# Reshaping a minibinder against a SnoaL-like domain protein

A methionine at the very end of the target chain is the most distinctive residue of this site, offering a flexible, oily side chain just past a run of lysines. The target is a SnoaL-like domain protein, and the binder is an 88-residue minibinder.

Target sequence: MMVKEAENLENQENLELFCNEWLNAWTGNKPKNLIDFYADDTYYRDPANSEGINGCEHLLNYFEKLLKRNPNWKWELIELFPTEKGFNFKWKSTIPIGTEQIIEYGMDIVELEPSNKRKIKRNEVYFDRTQFFSTLKKKM

Starting binder sequence: NDDDRYRYRVRLRRRHDPDDDDDYAVVTIVRSRRDGSGRPAELTFSVWLDEKVLSALKSASGGRFDSEADYSRADALAILELAAEAAL

The two are predicted to dock like this:
């Protein structure tokens, strides 16, 4: 009982530490730091890339463009849910756009490489883009 | 009626990124009060241009790219949505 609870708490803490390190790499124009968190044959998707991006080389190209245009977005881990293959988590994004600041929330699926749990094998980003657009329109 | 109280100005500028040898757009939407009071609200997006994004921005702006002009609120918000979608 107590050993299993200690192992679960340690697993939770280790995953949260990894997630926070990874989220920090999303801020700033540091695409090579960000891509280092991904396995060579990773899969990535977000609402802008619903068909998915396969492989580190294609993903790096996307990150280079995304981070260059959006270096000041900030990301906070709100809540993390361990899974058999990695974790899912809720994030809060603080998005400076012009003179305004937008707060958005979303969730990711994250699966880690079985042979190296410091590498992301699958990452899927989900958030409500209708809510995001509605929030922007309210600023206007 | 927001168009009676506010002015909606949109600036669309094409830029070249020498590092990537790539074109992008800077899209700025400013809402200001017609009476000059208060601070303007401003949203700015930098988005790279492919054929679809360029065509959509031209259509939404009435063919006025590399320009700065006044729009109705409805037209400014249509441009805003395209810019925000392309920036994500």
């Amino acid at each position: 009982m107590m050993v299993k609870e200690a192992e679960n708490l340690e697993n939770q803490e280790n995953l949260e530490l990894f997630c926070n390190e990874w989220l920090n790499a999303w801020t700033g124009n540091k695409p090579k730091n960000l891509i280092d968190f991904y396995a060579d044959d990773t899969y990535y998707r977000d609402p802008a890339n619903s068909e998915g991006i396969n492989g580190c080389e294609h993903l790096l190209n996307y990150f280079e463009k995304l981070l260059k245009r959006n270096p000041n977005w900030k990301w906070e881990l709100i809540e993390l849910f361990p899974t058999e293959k990695g974790f899912n988590f809720k994030w809060k994004s603080t998005i400076p756009i012009g003179t305004e600041q937008i707060i958005e929330y979303g969730m990711d699926i994250v699966e880690l490489e079985p042979s190296n749990k410091r590498k992301i094998k699958r990452n899927e980003v989900y958030f409500d883009r209708t809510q995001f657009f509605s929030t922007l329109k309210k600023k206007m | 009626n927001d168009d009676d109280r506010y002015r909606y100005r949109v600036r669309l500028r094409r830029r070249h990124d020498p590092d990537d040898d790539d074109d992008y757009a800077v899209v700025t939407i400013v809402r200001s009060r017609r009476d000059g009071s208060g601070r303007p609200a401003e949203l700015t997006f930098s988005v790279w241009l492919d054929e679809k994004v360029l065509s959509a921005l031209k259509s939404a702006s009435g063919g006025r790219f590399d320009s700065e002009a006044d729009y109705s609120r409805a037209d400014a918000l249509a441009i805003l949505e395209l810019a925000a979608e392309a920036a994500l």

Every structure and binding effect described here is inferred by computation, and none has been observed in an experiment.

The methionine is the target's M140, and the binder's Y8, I29, R31, L43 and L77 gather around it. The binder's second helix lies along the target's F133, L136 and K137, and its third strand pairs with the target's T99. Elsewhere, binder aspartates face the target's positively charged K65, K68 and R69.

Each candidate carries one or more swaps in the binder and is compared with the parent sequence, the best design up to that point.

## L to F at position 77, A to P at position 84

With F77 and P84, computed binding goes down sharply. In the parent's second helix, L77 touches the target's K137 and M140, and A84 touches its F133. The candidate has no reliable predicted placement. Proline removes a backbone hydrogen-bond donor and could distort the helix, but the bulkier phenylalanine may also contribute.

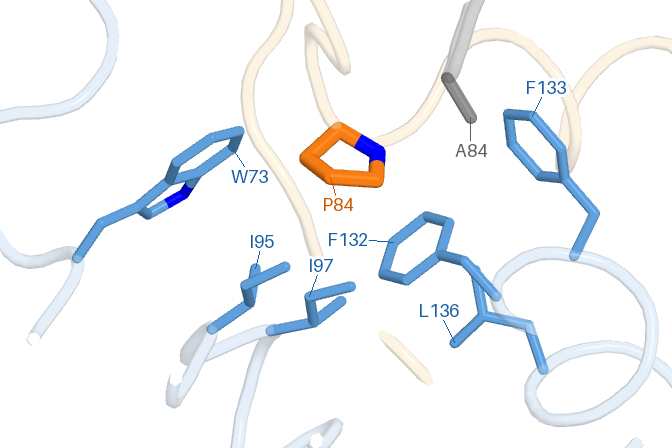
A to P at position 84 near the target's F132, F133 and L136, with the old side chain gray, the new one orange and target residues blue. Each close-up shows one of several predicted models, with close polar atoms joined by dashes; the discussion ignores those that don't recur across predictions.

## E to A at position 51

Computed binding goes up with A51. This position in the binder's first helix makes no lasting contact with the target as either residue, so the contacts do not explain the gain. Alanine favors helices and might steady the fold. This candidate becomes the parent sequence.

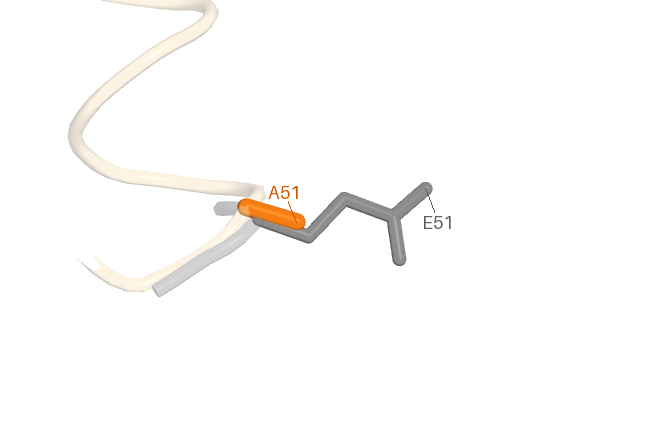
E to A at position 51, with no target residue close enough to draw.

## R to V at position 31, E to D at position 81

V31 and D81 together leave computed binding about level. Valine, on the second strand, still meets the target's M140, and the shorter acid in the second helix keeps the salt bridge to its K137. The binder's A41, L43 and L80 gain contacts, while its D17 and D19 lose salt bridges to the target's R69 and K68, respectively. The parent stays.

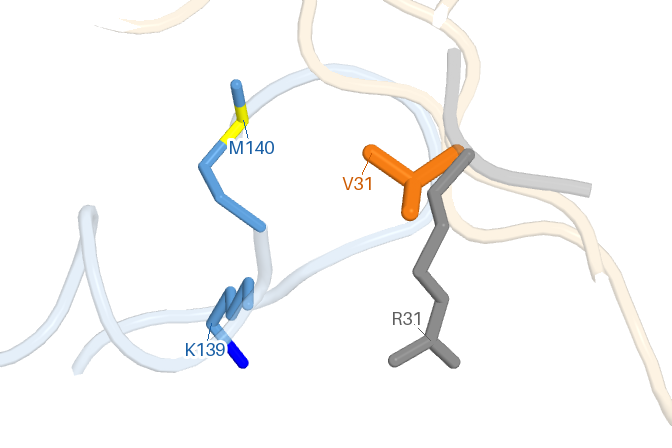
R to V at position 31, beside the target's K139 and M140.

## R to V at position 31

With V31 alone, computed binding hardly moves. Contact with the target's M140 persists, suggesting that it does not need arginine's charge. The binder's A41, L43 and L80 again reach the target's E100, K139 and M140, respectively. Extra contacts need not bring a predicted benefit, and the swap is not kept.

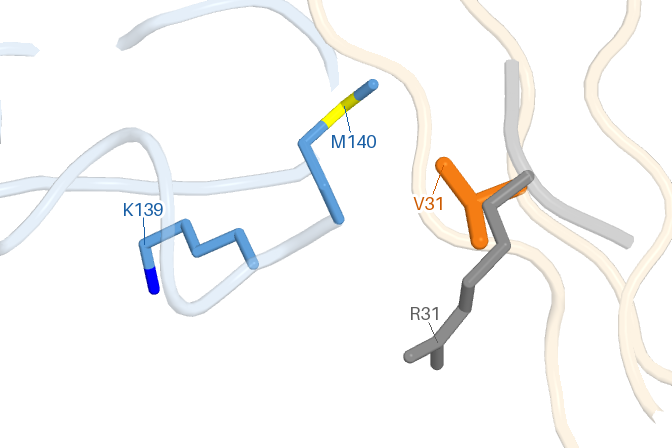
R to V at position 31, with the target's K139 and M140.

## D to Q at position 19, E to S at position 42, L to N at position 80, L to D at position 88

Computed binding goes down steeply with Q19, S42, N80 and D88, and the candidate cannot be docked with confidence. In the parent, D19 pairs with the target's K68, E42 bonds through its backbone to the target's T99, and L80 and L88 cover hydrophobic patches around the target's L136 and F132. Making both leucines polar is plausibly costly, though no swap is isolated.

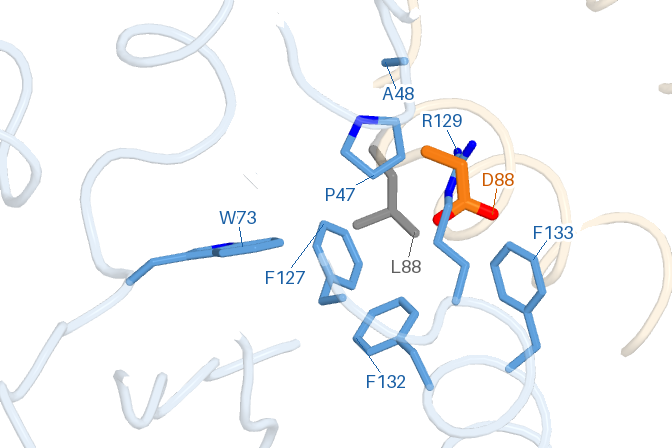
L to D at position 88, laid onto the parent's pose near the target's W73, F127, F132 and F133.

## Y to W at position 24, E to R at position 42

The pairing of W24 and R42 sends computed binding down. On the second strand, Y24 rests against the target's R69, a contact the larger tryptophan fails to hold. The binder's D17, D19 and W48 also lose contacts with that basic patch. R42 keeps the backbone bonds to the target's T99, so the visible damage points toward position 24 without proving it responsible.

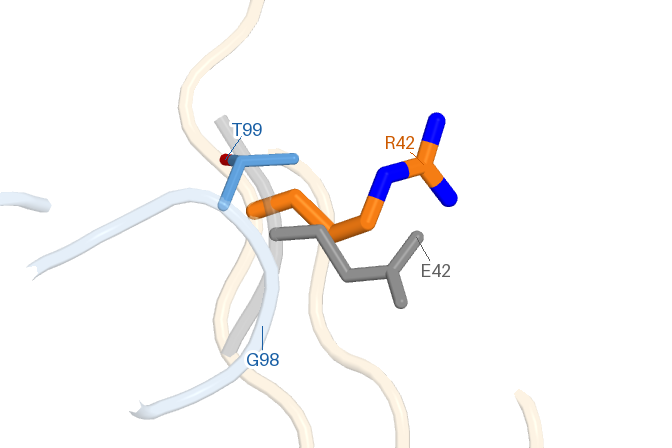
E to R at position 42, beside the target's G98 and T99.

## L to N at position 88

Computed binding goes down with N88. Leucine, the binder's last residue, nestles among the target's W73, R129, F132 and F133. Asparagine keeps F132, reaches F127 and makes a backbone hydrogen bond to R129, but leaves W73 and F133. A polar amide is probably a poor substitute for hydrocarbon among these aromatic rings.

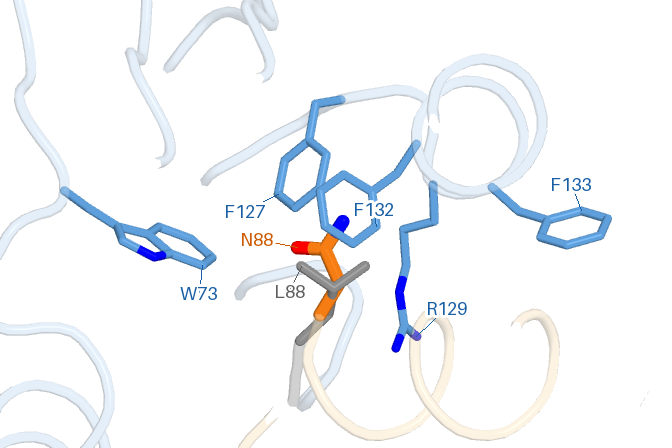
L to N at position 88, among the target's W73, F127, R129, F132 and F133.

## E to R at position 42, S to K at position 46, A to S at position 69, R to L at position 73

With R42, K46, S69 and L73, computed binding goes down a long way, and no dependable complex emerges. The parent's S46, on the third strand, hydrogen-bonds to the target's R69, so lysine there could bring like charges together. The binder's A69 makes no lasting contact, and its R73 only grazes the target. Which swap matters is unresolved.

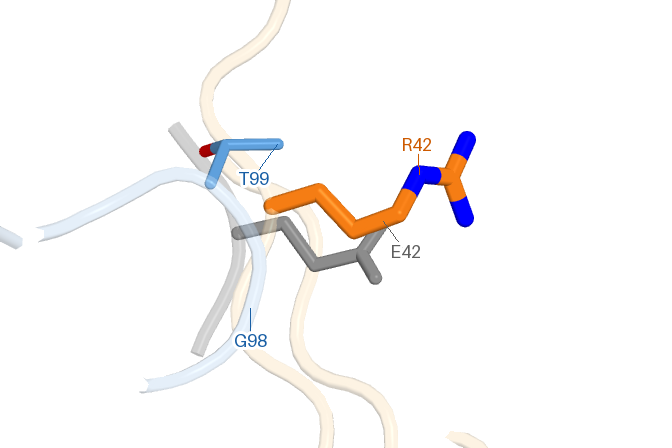
E to R at position 42, laid onto the parent's pose by the target's G98 and T99.

## E to R at position 42, E to D at position 81

Combining R42 with D81 drives computed binding far down. Yet the backbone bonds to the target's T99 and the salt bridge to its K137 both survive. The only loss is the contact between the binder's I29 and the target's M140, which hardly explains so large a drop.

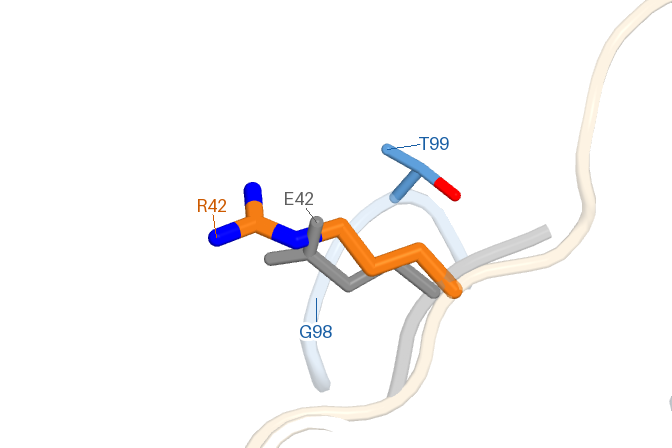
E to R at position 42, next to the target's G98 and T99.

## D to K at position 20, E to A at position 81

Computed binding goes down heavily with K20 and A81. The loop residue at position 20 trades a salt bridge with the target's K68 for one with its E64, bringing positive charge near the target's lysines. A81 cannot pair with the target's K137, which also loses contact with the binder's L80. Either swap could be costly.

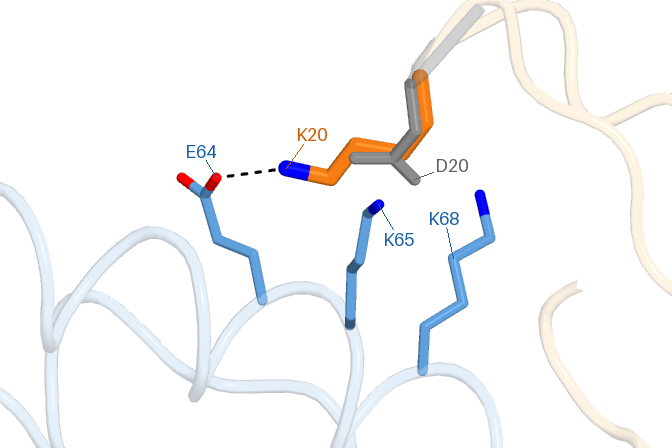
D to K at position 20, facing the target's E64, K65 and K68.

## D to F at position 20, E to D at position 81

With F20 and D81, computed binding goes up. Phenylalanine gives up the salt bridge to the target's K68 and instead lies across its E64, K65 and K68. Long charged side chains have hydrocarbon stems on which a ring can rest, a plausible source of the gain, although F20 is not tested alone. D81 keeps the bridge to the target's K137, while the binder's L88 slips away from the target's W73. Both swaps enter the parent sequence.

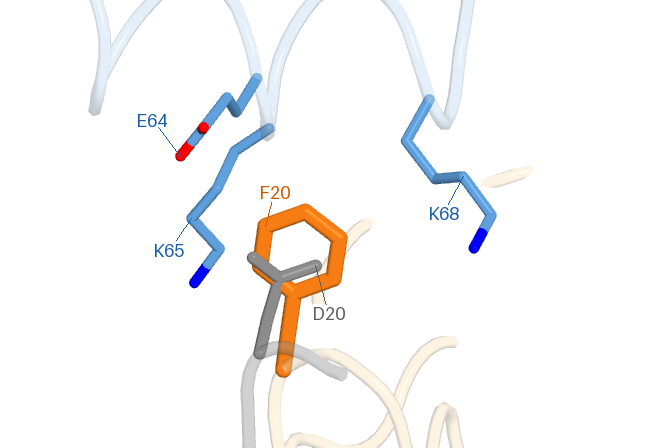
D to F at position 20, facing the target's E64, K65 and K68.

## R to V at position 31, R to P at position 33, E to R at position 42, L to V at position 82

Computed binding goes up with V31, P33, R42 and V82. V31 and R42 preserve the contacts with the target's M140 and T99, and positions 33 and 82 have no lasting target contact before or after. The binder's A41, L80 and L88 gain the target's E100, M140 and F127, respectively.

No single swap earns the credit, and all four are carried forward. The parent now holds both R42 and D81, a pair that fared badly earlier, so their effect seems to depend on the surrounding sequence.

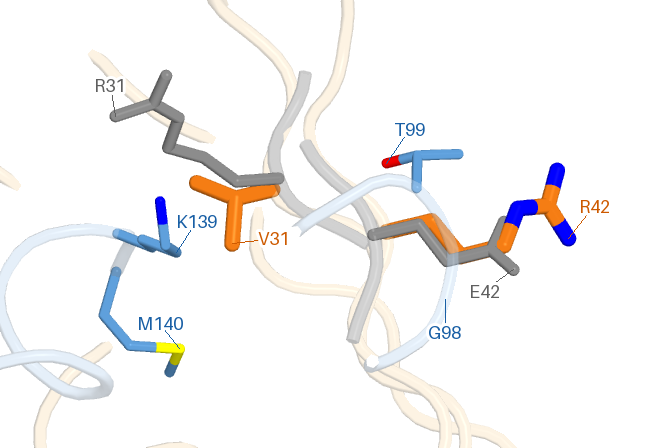
E to R at position 42 and R to V at position 31, with the target's G98, T99, K139 and M140.

## Y to H at position 24, I to L at position 29

H24 and L29 take computed binding down sharply, leaving the binder's placement uncertain. In the parent's second strand, Y24 meets the target's R69 and I29 meets its M140. Histidine offers a smaller ring, and leucine generally suits strands less well than isoleucine, so either contact might suffer.

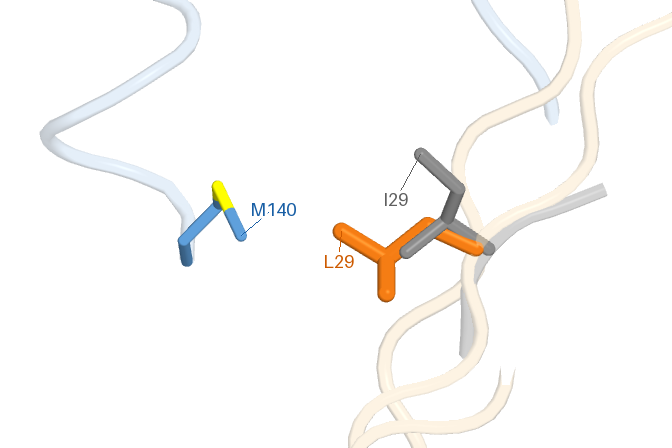
I to L at position 29, beside the target's M140.

## L to M at position 77

Computed binding is essentially unchanged with M77. Like leucine, methionine lies against the target's K137 and M140. Both are hydrophobic, comfortable in helices and similar in size, which probably makes them interchangeable here. The parent keeps L77.

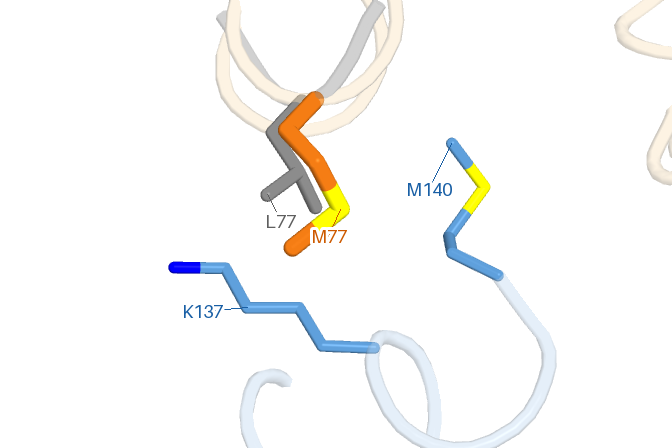
L to M at position 77, by the target's K137 and M140.

## L to I at position 43, L to F at position 88

With I43 and F88, computed binding holds roughly steady. On the third strand, isoleucine keeps the target's K139 and M140 but loses its I97 and E100. Phenylalanine keeps the target's F132 and exchanges F127, R129 and F133 for W73 and I95. The aromatic cluster appears to accept another large hydrophobic residue, though the two swaps could offset each other. Neither is adopted.

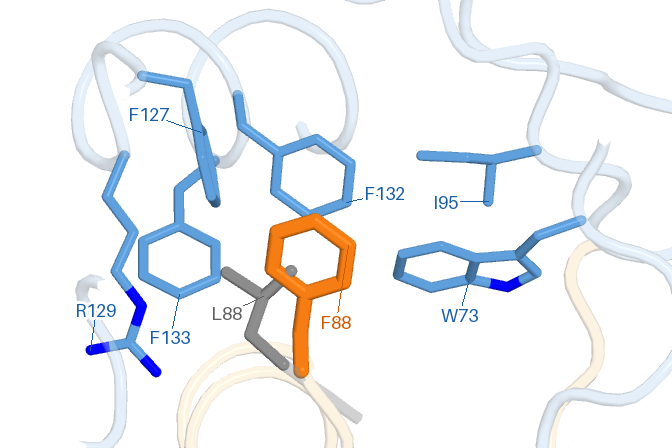
L to F at position 88, among the target's W73, I95, F127, R129, F132 and F133.

## F to D at position 20, R to A at position 73

Computed binding goes down with D20 and A73. Aspartate restores the salt bridge to the target's K68 but gives up the ring's broad contact with its E64, K65 and K68. In the second helix, alanine loses only arginine's faint touch on the target's K137 and M140. This supports a preference for F20, although position 73 may contribute.

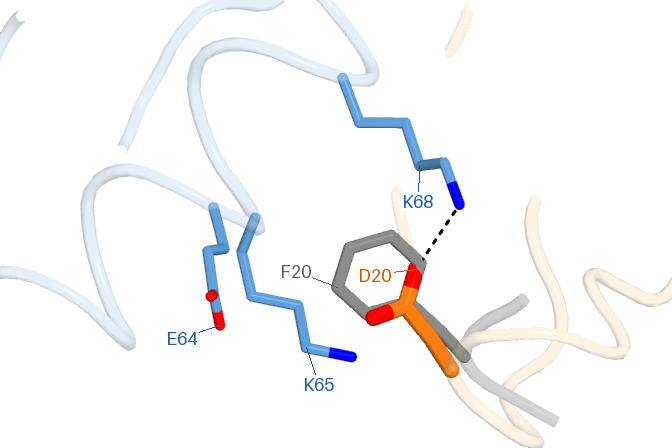
F to D at position 20, facing the target's E64, K65 and K68.

## V to E at position 31

With E31, computed binding goes down. Glutamate still reaches the target's M140, but the binder's A41 loses the target's E100 and its L80 loses M140. Since arginine and valine perform alike here, the trouble may be negative charge in particular, close to the end of the target chain.

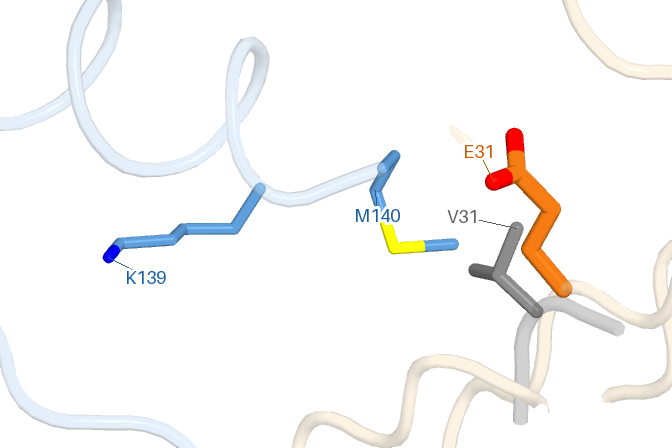
V to E at position 31, beside the target's K139 and M140.

## D to N at position 19, V to E at position 31, T to F at position 44, S to Y at position 46

Computed binding goes down steeply with N19, E31, F44 and Y46, and the model finds no convincing arrangement. N19 removes the charge that pairs with the target's K68, and E31 is already unfavorable alone. On the third strand, large rings replace T44, which brushes the target's I97 and G98, and S46, which bonds to its R69. Crowding is possible, but the causes cannot be separated.

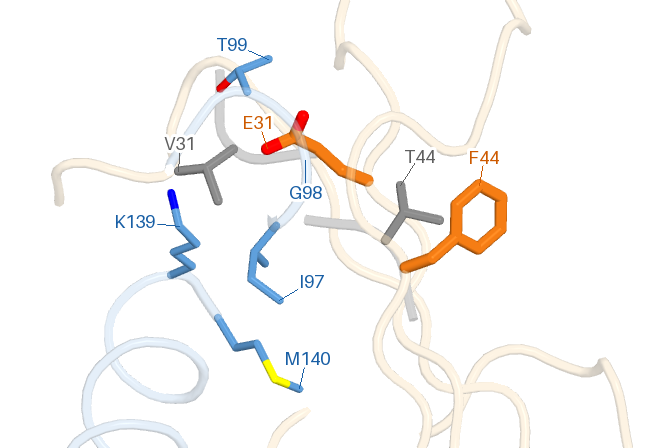
T to F at position 44 and V to E at position 31, with the target's I97, G98, T99, K139 and M140.

## S to A at position 46

A46 makes no appreciable difference to computed binding. Removing serine's hydroxyl ends the hydrogen bond to the target's R69 and leaves only a glancing contact. That bond therefore seems to contribute little, and the parent keeps S46.

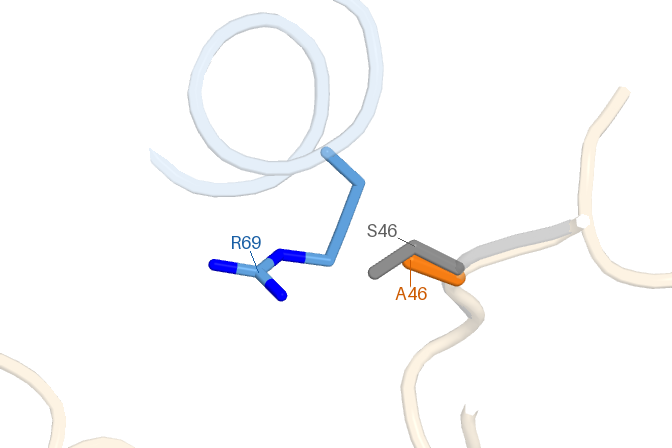
S to A at position 46, next to the target's R69.

## The resulting design

The best design is the candidate that introduced V31, P33, R42 and V82, inheriting A51, F20 and D81. Its computed binding is far above that of the starting binder, and its interface is predicted with confidence.

Final binder sequence: NDDDRYRYRVRLRRRHDPDFDDDYAVVTIVVSPRDGSGRPARLTFSVWLDAKVLSALKSASGGRFDSEADYSRADALAILDVAAEAAL

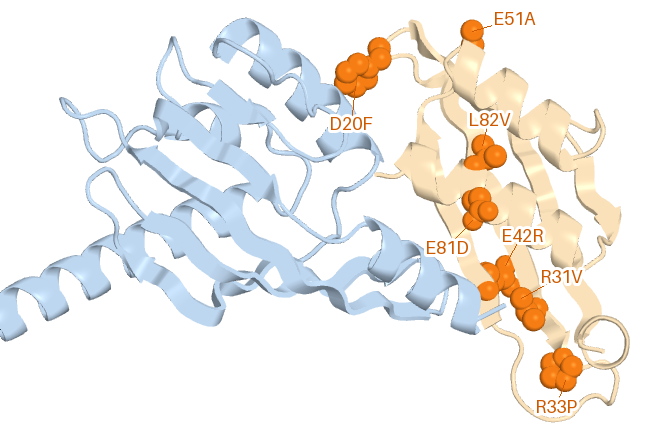
The whole final complex, with the target pale blue, the binder pale orange and side chains that differ from the start as orange spheres.

## What this target wants from a binder

The predictions favor hydrophobic cover around the target's M140 and L136, supplied by the binder's Y8, I29, V31, L43, F45, L77 and L80. Methionine also serves at position 77, and arginine at position 31. The target's aromatic cluster around F132 appears to want leucine or phenylalanine at binder position 88.

Against the target's E64, K65, K68 and R69, the favored design places rings at binder positions 20, 24 and 48 and aspartates at 17, 19 and 22. Acids at binder positions 81 and 85 pair with the target's K137 and R129. Binder position 42 holds the target's T99 through its backbone as either glutamate or arginine, and position 46 accepts a small serine or alanine. Away from the interface, alanine is favored over glutamate at position 51.

The clearest things to avoid, by these predictions, are glutamate at position 31 and a small polar residue at position 88. Proline at 84, lysine at 20, loss of the acid at 81, replacement of Y24 and bulky residues at 46 also call for caution, though each appears only alongside other swaps.